# Side-chain recognition between an antibody Fv and a DNA ligase BRCT domain

Target, the BRCT domain of DNA ligase from Ureaplasma parvum serovar 3: NIIDEYKNKTFVITGSFSISRDEIKTILEKYYHAKVKNSVSKKTDYVLVGTEAGTKLEKAKLLGVKIIENEFWKKDNNF

Starting antibody Fv: VH: QVQLQESGPGLVKPSQTLSLTCSFSGFSIDTPGSKSGWIRQPSGKGLEWLAHITGDGDTYYNPSLKSRLTISKDTSKNQVSLKITSVTAADTAVYFCAHKTFSGPGPTYWGQGTLVTVSS VL: DIQMTQSTSSLSASVGDRVTITCRASQSIIFPLNWYQQKPGKAVKLLIYYDEFLQSGVPSRFSGSGSGTDYTLTISSLQQEDFATYFCQQTYSNPVTFGQGTKLEIK

This is the structural model for those sequences.
Amino acid sequence: NIIDEYKNKTFVITGSFSISRDEIKTILEKYYHAKVKNSVSKKTDYVLVGTEAGTKLEKAKLLGVKIIENEFWKKDNNF
Amino acid sequence: QVQLQESGPGLVKPSQTLSLTCSFSGFSIDTPGSKSGWIRQPSGKGLEWLAHITGDGDTYYNPSLKSRLTISKDTSKNQVSLKITSVTAADTAVYFCAHKTFSGPGPTYWGQGTLVTVSS
Amino acid sequence: DIQMTQSTSSLSASVGDRVTITCRASQSIIFPLNWYQQKPGKAVKLLIYYDEFLQSGVPSRFSGSGSGTDYTLTISSLQQEDFATYFCQQTYSNPVTFGQGTKLEIK
Repeated sequence: NIIDEYKNKTFVITGSFSISRDEIKTILEKYYHAKVKNSVSKKTDYVLVGTEAGTKLEKAKLLGVKIIENEFWKKDNNF
Repeated sequence: QVQLQESGPGLVKPSQTLSLTCSFSGFSIDTPGSKSGWIRQPSGKGLEWLAHITGDGDTYYNPSLKSRLTISKDTSKNQVSLKITSVTAADTAVYFCAHKTFSGPGPTYWGQGTLVTVSS
Repeated sequence: DIQMTQSTSSLSASVGDRVTITCRASQSIIFPLNWYQQKPGKAVKLLIYYDEFLQSGVPSRFSGSGSGTDYTLTISSLQQEDFATYFCQQTYSNPVTFGQGTKLEIK
């Protein structure tokens, strides 16, 4: 029951989120079977952008890497 | 710090409408992405989610109870209210209000609960 | 609807014991599964979120694990203050649902 879109995709995380980056890495790797790297490159599939994102966001824009600005692991209507 | 306080009638007669109010302090119920809502627990039983309302005003209801529930908020008082129509003895429970921040995985903040008894 | 089942309704243990509480979902869930502690007359306290992460202020003796349908909460060395009822919650699919609870009694 892992979302197929992110399976085997490479993520870079930048900025601040509701949970720590180590926790996000675990969610991406354990439940989505994704890969998490520290640096943005042409091989990066997504950059996950939180608040106050730094230079990694600028590099993603320069390289044309797709940007995700939400915590998609949450459901909108869950309580 | 965030605090939640339930207020309710204590005793309600069958077929009447049960009204509950939760007062929030330490944050605004209009905070985008946040959710405020109600969970109940009949005596000796598990917890049941009833309804919640978002900071933007969207409402969500437990489908099994949806026809009897109305959740609303009063921004000026920073309060969230729940009405349950046509109550029966099955509605006797402790009612908790709870709050989930935008970033939270579930309701982090809970009130202490208020007992409502439905009895003739 | 996804039902959450805690097969043990009551559990007795001594201070210092390692305690495991189980929770089973009626169908596989991805995330999140949360664990809560409830004491009479007190606000419910979130302990574990996203299956395994400790909420701020929760002692490190608490841990969560599991995947798919089978989840556990473990207290590595039971303390006097851990007497309470423990609930799991799935928030993967609406309606969000809770387990029936496991009451932990300290001998």

The site has a helical part, which includes Glu23, Thr26, Ile27, Lys30, Tyr31 and Tyr32, and a loop part, which includes Ser18, Ile19 and the stretch from Trp73 to Phe79. Target residues carry no prefix, while H: and L: mark the antibody's heavy and light chains, each numbered sequentially.

All structures and binding effects described here are computed predictions rather than measurements. Each mutant is built on and compared with the template, the best design up to that point.

## 1. H:S103E

H:S103E leaves predicted affinity about where it was, and the template is unchanged. The substitution puts a longer, negatively charged side chain in CDR-H3. Neither antibody can be placed reliably on the target, so there are no contacts to interpret.

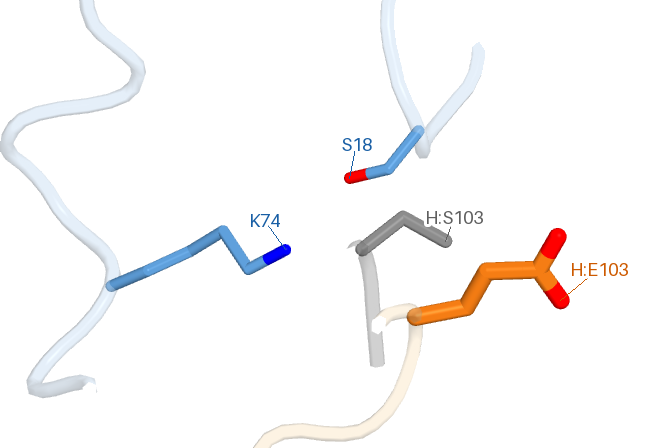
H:S103E with the old side chain in gray, the new one in orange, and target residues Ser18 and Lys74 in blue. Here and below, any dashes link polar atoms that lie close in one sampled model; some don't hold up in repeat predictions, and the text doesn't count them.

## 2. L:Y92A

L:Y92A is predicted to be neutral and is not kept. CDR-L3 gives up an aromatic ring for a methyl group, but the binding mode remains uncertain, so the result says little about the tyrosine's role.

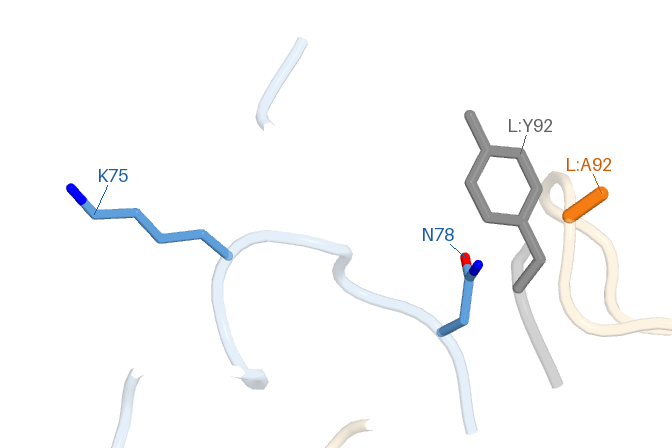
L:Y92A with target residues Lys75 and Asn78.

## 3. L:T91I

L:T91I gives a predicted gain, and this mutant becomes the template. The antibody now adopts a defined position, with a backbone hydrogen bond between L:Ile91 in CDR-L3 and Asn78. Threonine has the same backbone, so the bond alone does not explain the preference. Isoleucine keeps the branched shape while replacing a hydroxyl with hydrocarbon, which may help seat the loop.

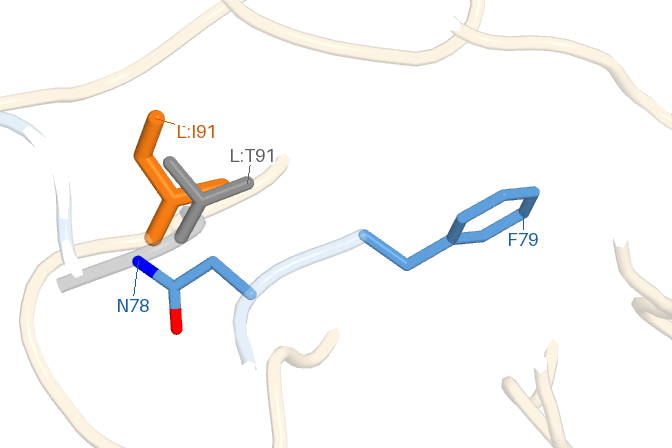
L:T91I with target residues Asn78 and Phe79.

## 4. H:P105V

No appreciable change in affinity is expected from H:P105V, and the template keeps proline. Neither residue makes a lasting contact with the target. Releasing the constraint of the proline ring on CDR-H3 appears to matter little here.

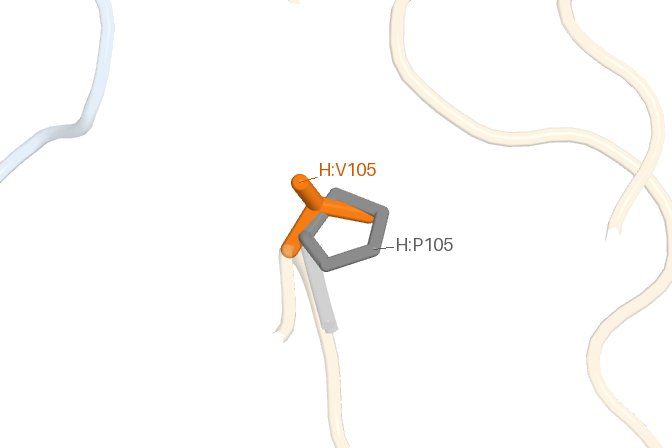
H:P105V, with no target residue near enough to be drawn.

## 5. L:P32L

L:P32L is expected to enhance affinity and is carried forward. Proline at this CDR-L1 position has no stable partner, whereas leucine lies against Trp73. Its neighbor L:Phe31 also gains contact with Tyr32, although L:Asp51 stops packing against Tyr31. A longer nonpolar side chain suits the broad indole of tryptophan, and removing proline may also let the loop fit the aromatic surface more closely.

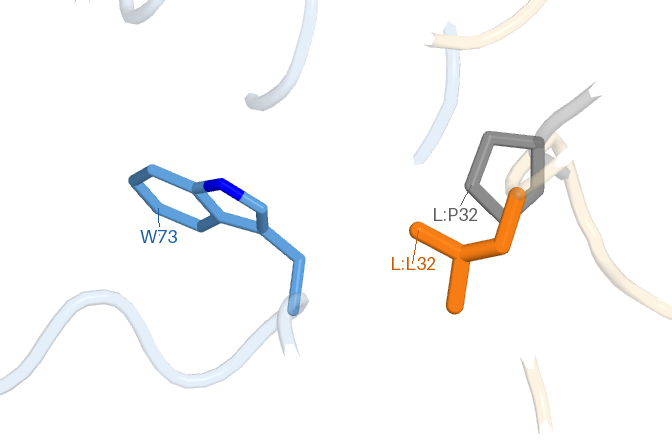
L:P32L with target residue Trp73.

## 6. H:K100R

With H:K100R, predicted binding is essentially unchanged, so lysine stays. Both residues reach from CDR-H3 to hydrogen-bond with the Asn78 backbone and rest against Phe79. Arginine also brings its positive charge near that of Lys74. It seems to do the same job as lysine without adding a useful interaction.

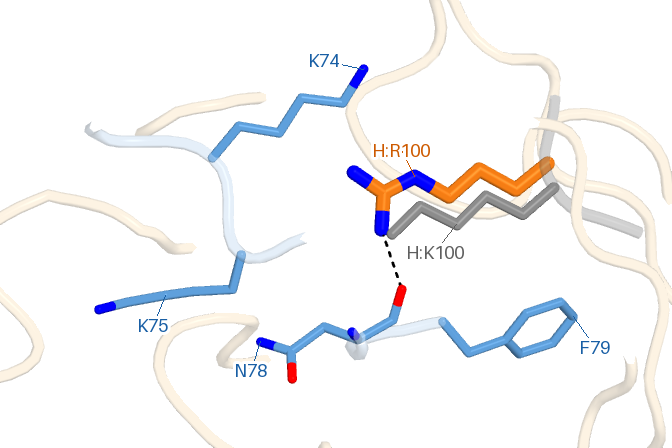
H:K100R with target residues Lys74, Lys75, Asn78 and Phe79.

## 7. L:N94Q

L:N94Q has little effect on modelled affinity and is set aside. In CDR-L3, L:Asn94 hydrogen-bonds to the Asn77 backbone and meets Asn78 through both a hydrogen bond and packing. Glutamine, one methylene longer, retains only the bond to Asn77. The contacts do not explain why letting go of Asn78 costs so little.

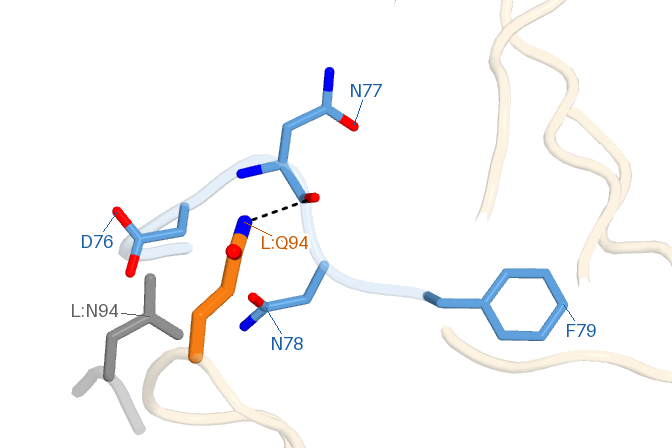
L:N94Q with target residues Asp76 through Phe79.

## 8. H:G37E

H:G37E brings a predicted loss, and the template stands. H:Gly37 in CDR-H1 just grazes Phe79, while glutamate finds no lasting contact and the antibody shifts on the target. H:Lys35 and H:Ile39 come away from Phe79, and H:Lys35 loses its bond to the Asn78 backbone. New packing of H:Phe102 against Lys74, and of L:Phe31 against Thr26 and Lys30, does not compensate. A long, charged side chain is probably hard to accommodate beside the phenyl ring of Phe79.

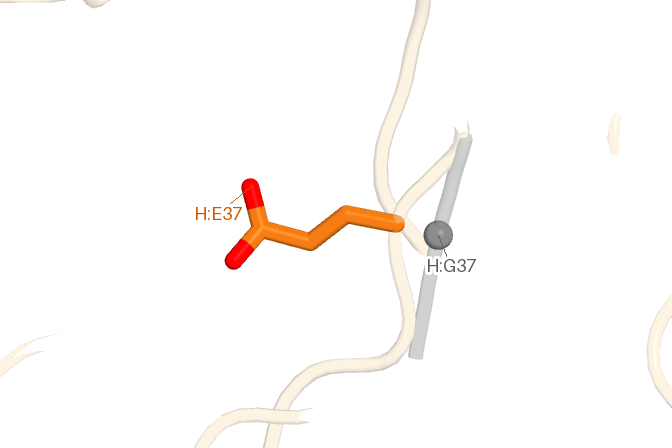
H:G37E, with the old binder overlaid on the new pose and no target residue near enough to be drawn.

## 9. H:G37T

H:G37T is expected to bind about as well as the template and is not adopted. Threonine packs against Phe79, as L:Gln89 and L:Ile91 now do. In exchange, H:Ile39 and H:Ala98 lose that ring and L:Val96 loses Asn78. Unlike glutamate, a small uncharged residue seems to fit here, but it mainly redistributes the contacts.

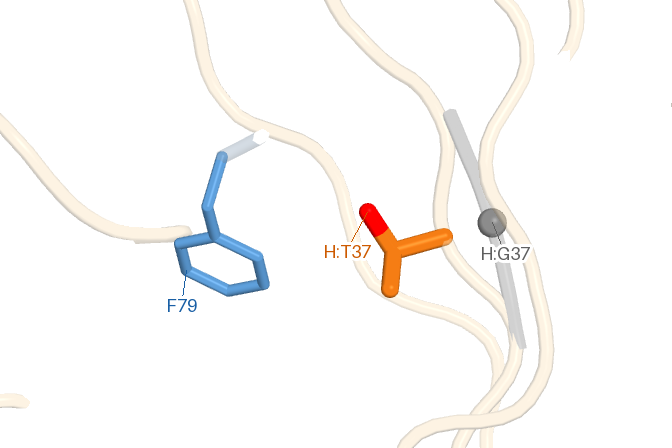
H:G37T with target residue Phe79, the old binder overlaid on the new pose.

## 10. L:D51V

L:D51V produces a large predicted gain and enters the template. Aspartate at this CDR-L2 position hydrogen-bonds to Tyr31, whereas valine packs against it. The framework residue L:Ser67 also comes to rest on Tyr31, while L:Leu32 loses contact with Trp73.

A carboxylate is costly to withdraw from water, and a hydrogen bond may not repay that cost. Valine plausibly suits the tyrosine better because it offers a compact nonpolar surface with no charge to bury.

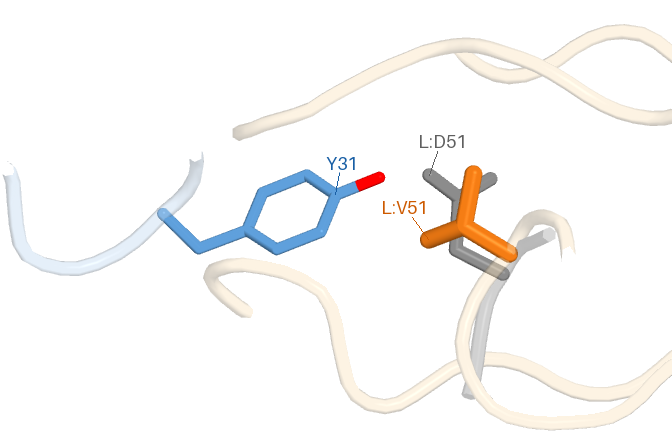
L:D51V with target residue Tyr31.

## 11. H:F102A

Predicted affinity holds level with H:F102A, and the template is unchanged. H:Phe102 in CDR-H3 makes a backbone hydrogen bond to Lys74, which alanine only brushes. H:Ser103 takes over the bond, and L:Leu32 regains Trp73. The phenyl ring thus appears dispensable.

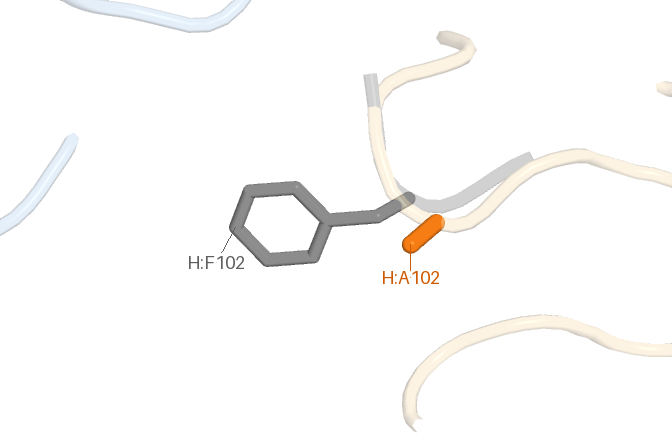
H:F102A, with no target residue close enough to appear.

## 12. H:S103D

H:S103D yields neither a predicted gain nor a loss, so serine remains. Serine lies against Ser18, while aspartate forms a salt bridge and a backbone hydrogen bond with Lys74. Meanwhile H:Phe102 trades its Lys74 bond for packing against Ser18, H:Lys35 exchanges its bond to the Asp76 backbone for one to Asn77, and H:His52 gains contact with Asn78. The new charge pair may do little more than repay the hydration it displaces.

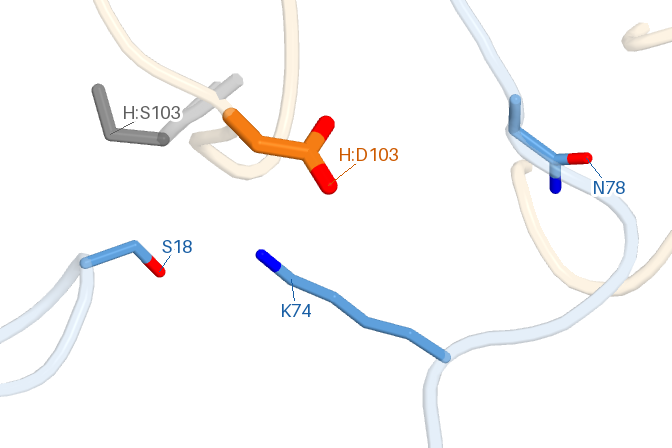
H:S103D with target residues Ser18, Lys74 and Asn78.

## 13. H:S36I, H:A98W and H:K100V

Together, H:S36I, H:A98W and H:K100V leave expected affinity much the same, and none is kept. In CDR-H1, H:Ile36 loses the faint contact that serine has with Phe79. In CDR-H3, H:Trp98 packs against Phe79 as alanine does, while H:Val100 gives up lysine's contacts with Asn78 and Phe79.

Elsewhere, H:Ile39 and H:Trp49 leave Phe79, and H:Lys35 moves a hydrogen bond from the backbone of Asp76 to that of Phe79. H:Ser103 gains a backbone bond to Lys74, and L:Leu32 meets Trp73. Gains and losses may cancel, but the individual effects cannot be separated.

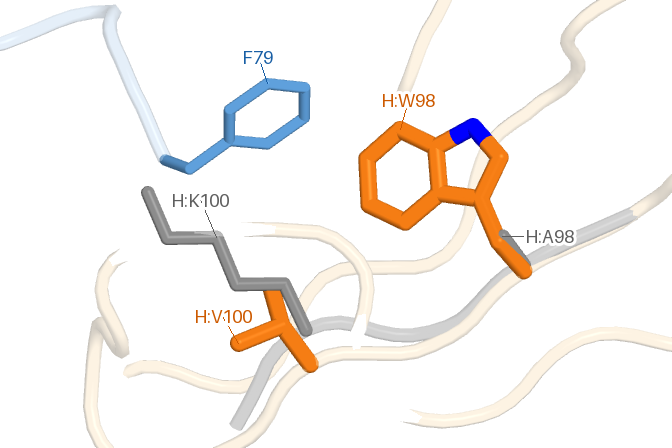
H:K100V and H:A98W with target residue Phe79, the old binder overlaid on the new pose.

## 14. H:K35S, H:F102A and H:P105V

The combination of H:K35S, H:F102A and H:P105V is expected to enhance affinity, and all three join the template. H:Lys35 in CDR-H1 bonds to the backbones of Asp76 and Asn78 and lies along Asn77, Asn78 and Phe79; serine keeps only the Phe79 contact. In CDR-H3, H:Ala102 loses the backbone bond to Lys74 and skims Ser18, while H:Val105 just reaches Ile19.

The light chain adjusts as well. L:Leu32 returns to Trp73, L:Tyr50 hydrogen-bonds to it, and L:Asn94 makes a backbone bond to Asp76, although L:Ile91 loses its bond to Asn78. Less bulk in the heavy-chain loops may let the light chain settle better. H:F102A alone is neutral, as is H:P105V on an earlier template, but H:K35S is never tested singly, so the credit belongs to the set.

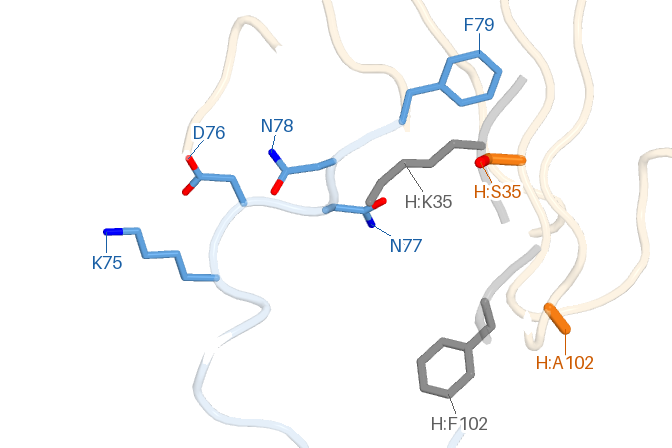
H:K35S and H:F102A with target residues Lys75 through Phe79.

## 15. L:V51M, L:F53Y and L:S93D

A large predicted loss follows from L:V51M, L:F53Y and L:S93D, and the mutant is discarded. In CDR-L2, L:Met51 still meets Tyr31, but L:Tyr53 touches only Glu23, where phenylalanine also covers Thr26 and Ile27. In CDR-L3, L:Asp93 grazes Lys75 in place of serine's faint contacts with Asp76 and Asn78.

L:Ser67 also leaves Tyr31 and L:Asn94 loses its bonds to Asp76 and Asn78, while L:Ile91 recovers its bond to Asn78. A poorer fit against the helix is a plausible cause, though no single substitution can be blamed.

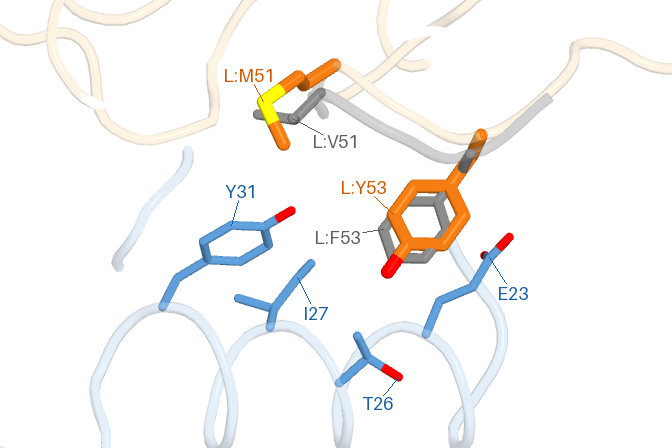
L:F53Y and L:V51M with target residues Glu23, Thr26, Ile27 and Tyr31.

## 16. L:F53L

L:F53L is expected to reduce affinity sharply, so phenylalanine stays. Leucine keeps the contact with Glu23 but loses Thr26 and Ile27. Packing also lapses between L:Leu32 and Trp73, L:Tyr49 and Glu23, and L:Tyr50 and Ile19, although L:Ile91 again bonds to Asn78.

Hydrophobicity alone appears insufficient here. The flat phenyl ring probably spans adjacent helical turns in a way that branched leucine cannot. Tyrosine loses the same contacts in mutant 15, which suggests, without isolating the effect, that an added hydroxyl also fits poorly.

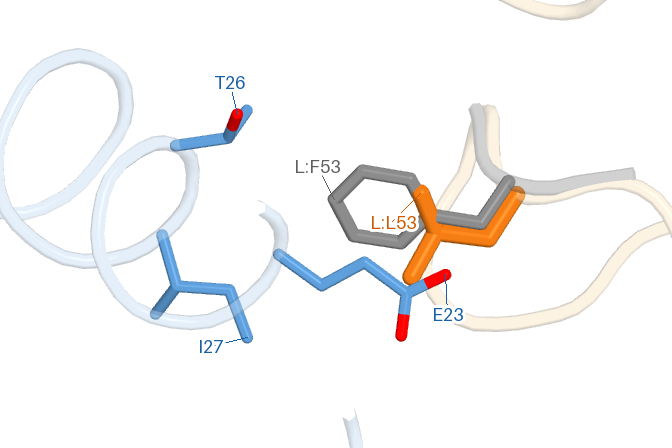
L:F53L with target residues Glu23, Thor26 and Ile27.

## The resulting design and what the target favors

The best design is mutant 14, which carries L:T91I, L:P32L, L:D51V, H:K35S, H:F102A and H:P105V. It shows a large predicted gain over the start, and its interface is modelled with confidence.

Final antibody Fv: VH: QVQLQESGPGLVKPSQTLSLTCSFSGFSIDTPGSSSGWIRQPSGKGLEWLAHITGDGDTYYNPSLKSRLTISKDTSKNQVSLKITSVTAADTAVYFCAHKTASGVGPTYWGQGTLVTVSS VL: DIQMTQSTSSLSASVGDRVTITCRASQSIIFLLNWYQQKPGKAVKLLIYYVEFLQSGVPSRFSGSGSGTDYTLTISSLQQEDFATYFCQQIYSNPVTFGQGTKLEIK

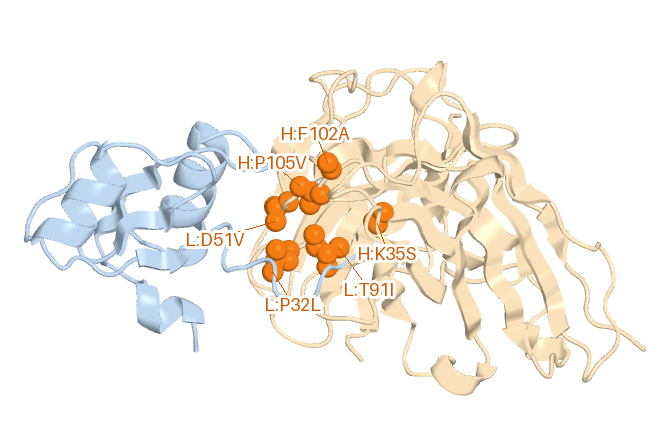
The final complex, with the target in pale blue, the binder in pale orange and side chains that differ from the start as orange spheres.

The predictions favor well-fitted nonpolar side chains on the light chain: phenylalanine at L:53 across Glu23, Thr26 and Ile27, valine at L:51 against Tyr31, and leucine at L:32 beside Trp73. The aromatic L:Phe31 and L:Tyr50 extend this surface, and L:Glu52 adds a salt bridge to Lys30. Isoleucine is preferred to threonine at L:91, perhaps for its effect on the loop.

The heavy chain surrounds Phe79 with residues that include H:Ser35, H:Ile39, H:Trp49, H:His52, H:Ala98 and H:Lys100, while polar groups on both chains bond to the target backbone nearby. Here the predictions accept glycine or threonine at H:37, and favor H:Ser35, H:Ala102 and H:Val105 as a set.

The substitutions to avoid, by the same predictions, are glutamate at H:37, a return to aspartate at L:51, and replacement of L:Phe53. Added negative charge at H:103 brings no expected benefit, even when it pairs with Lys74.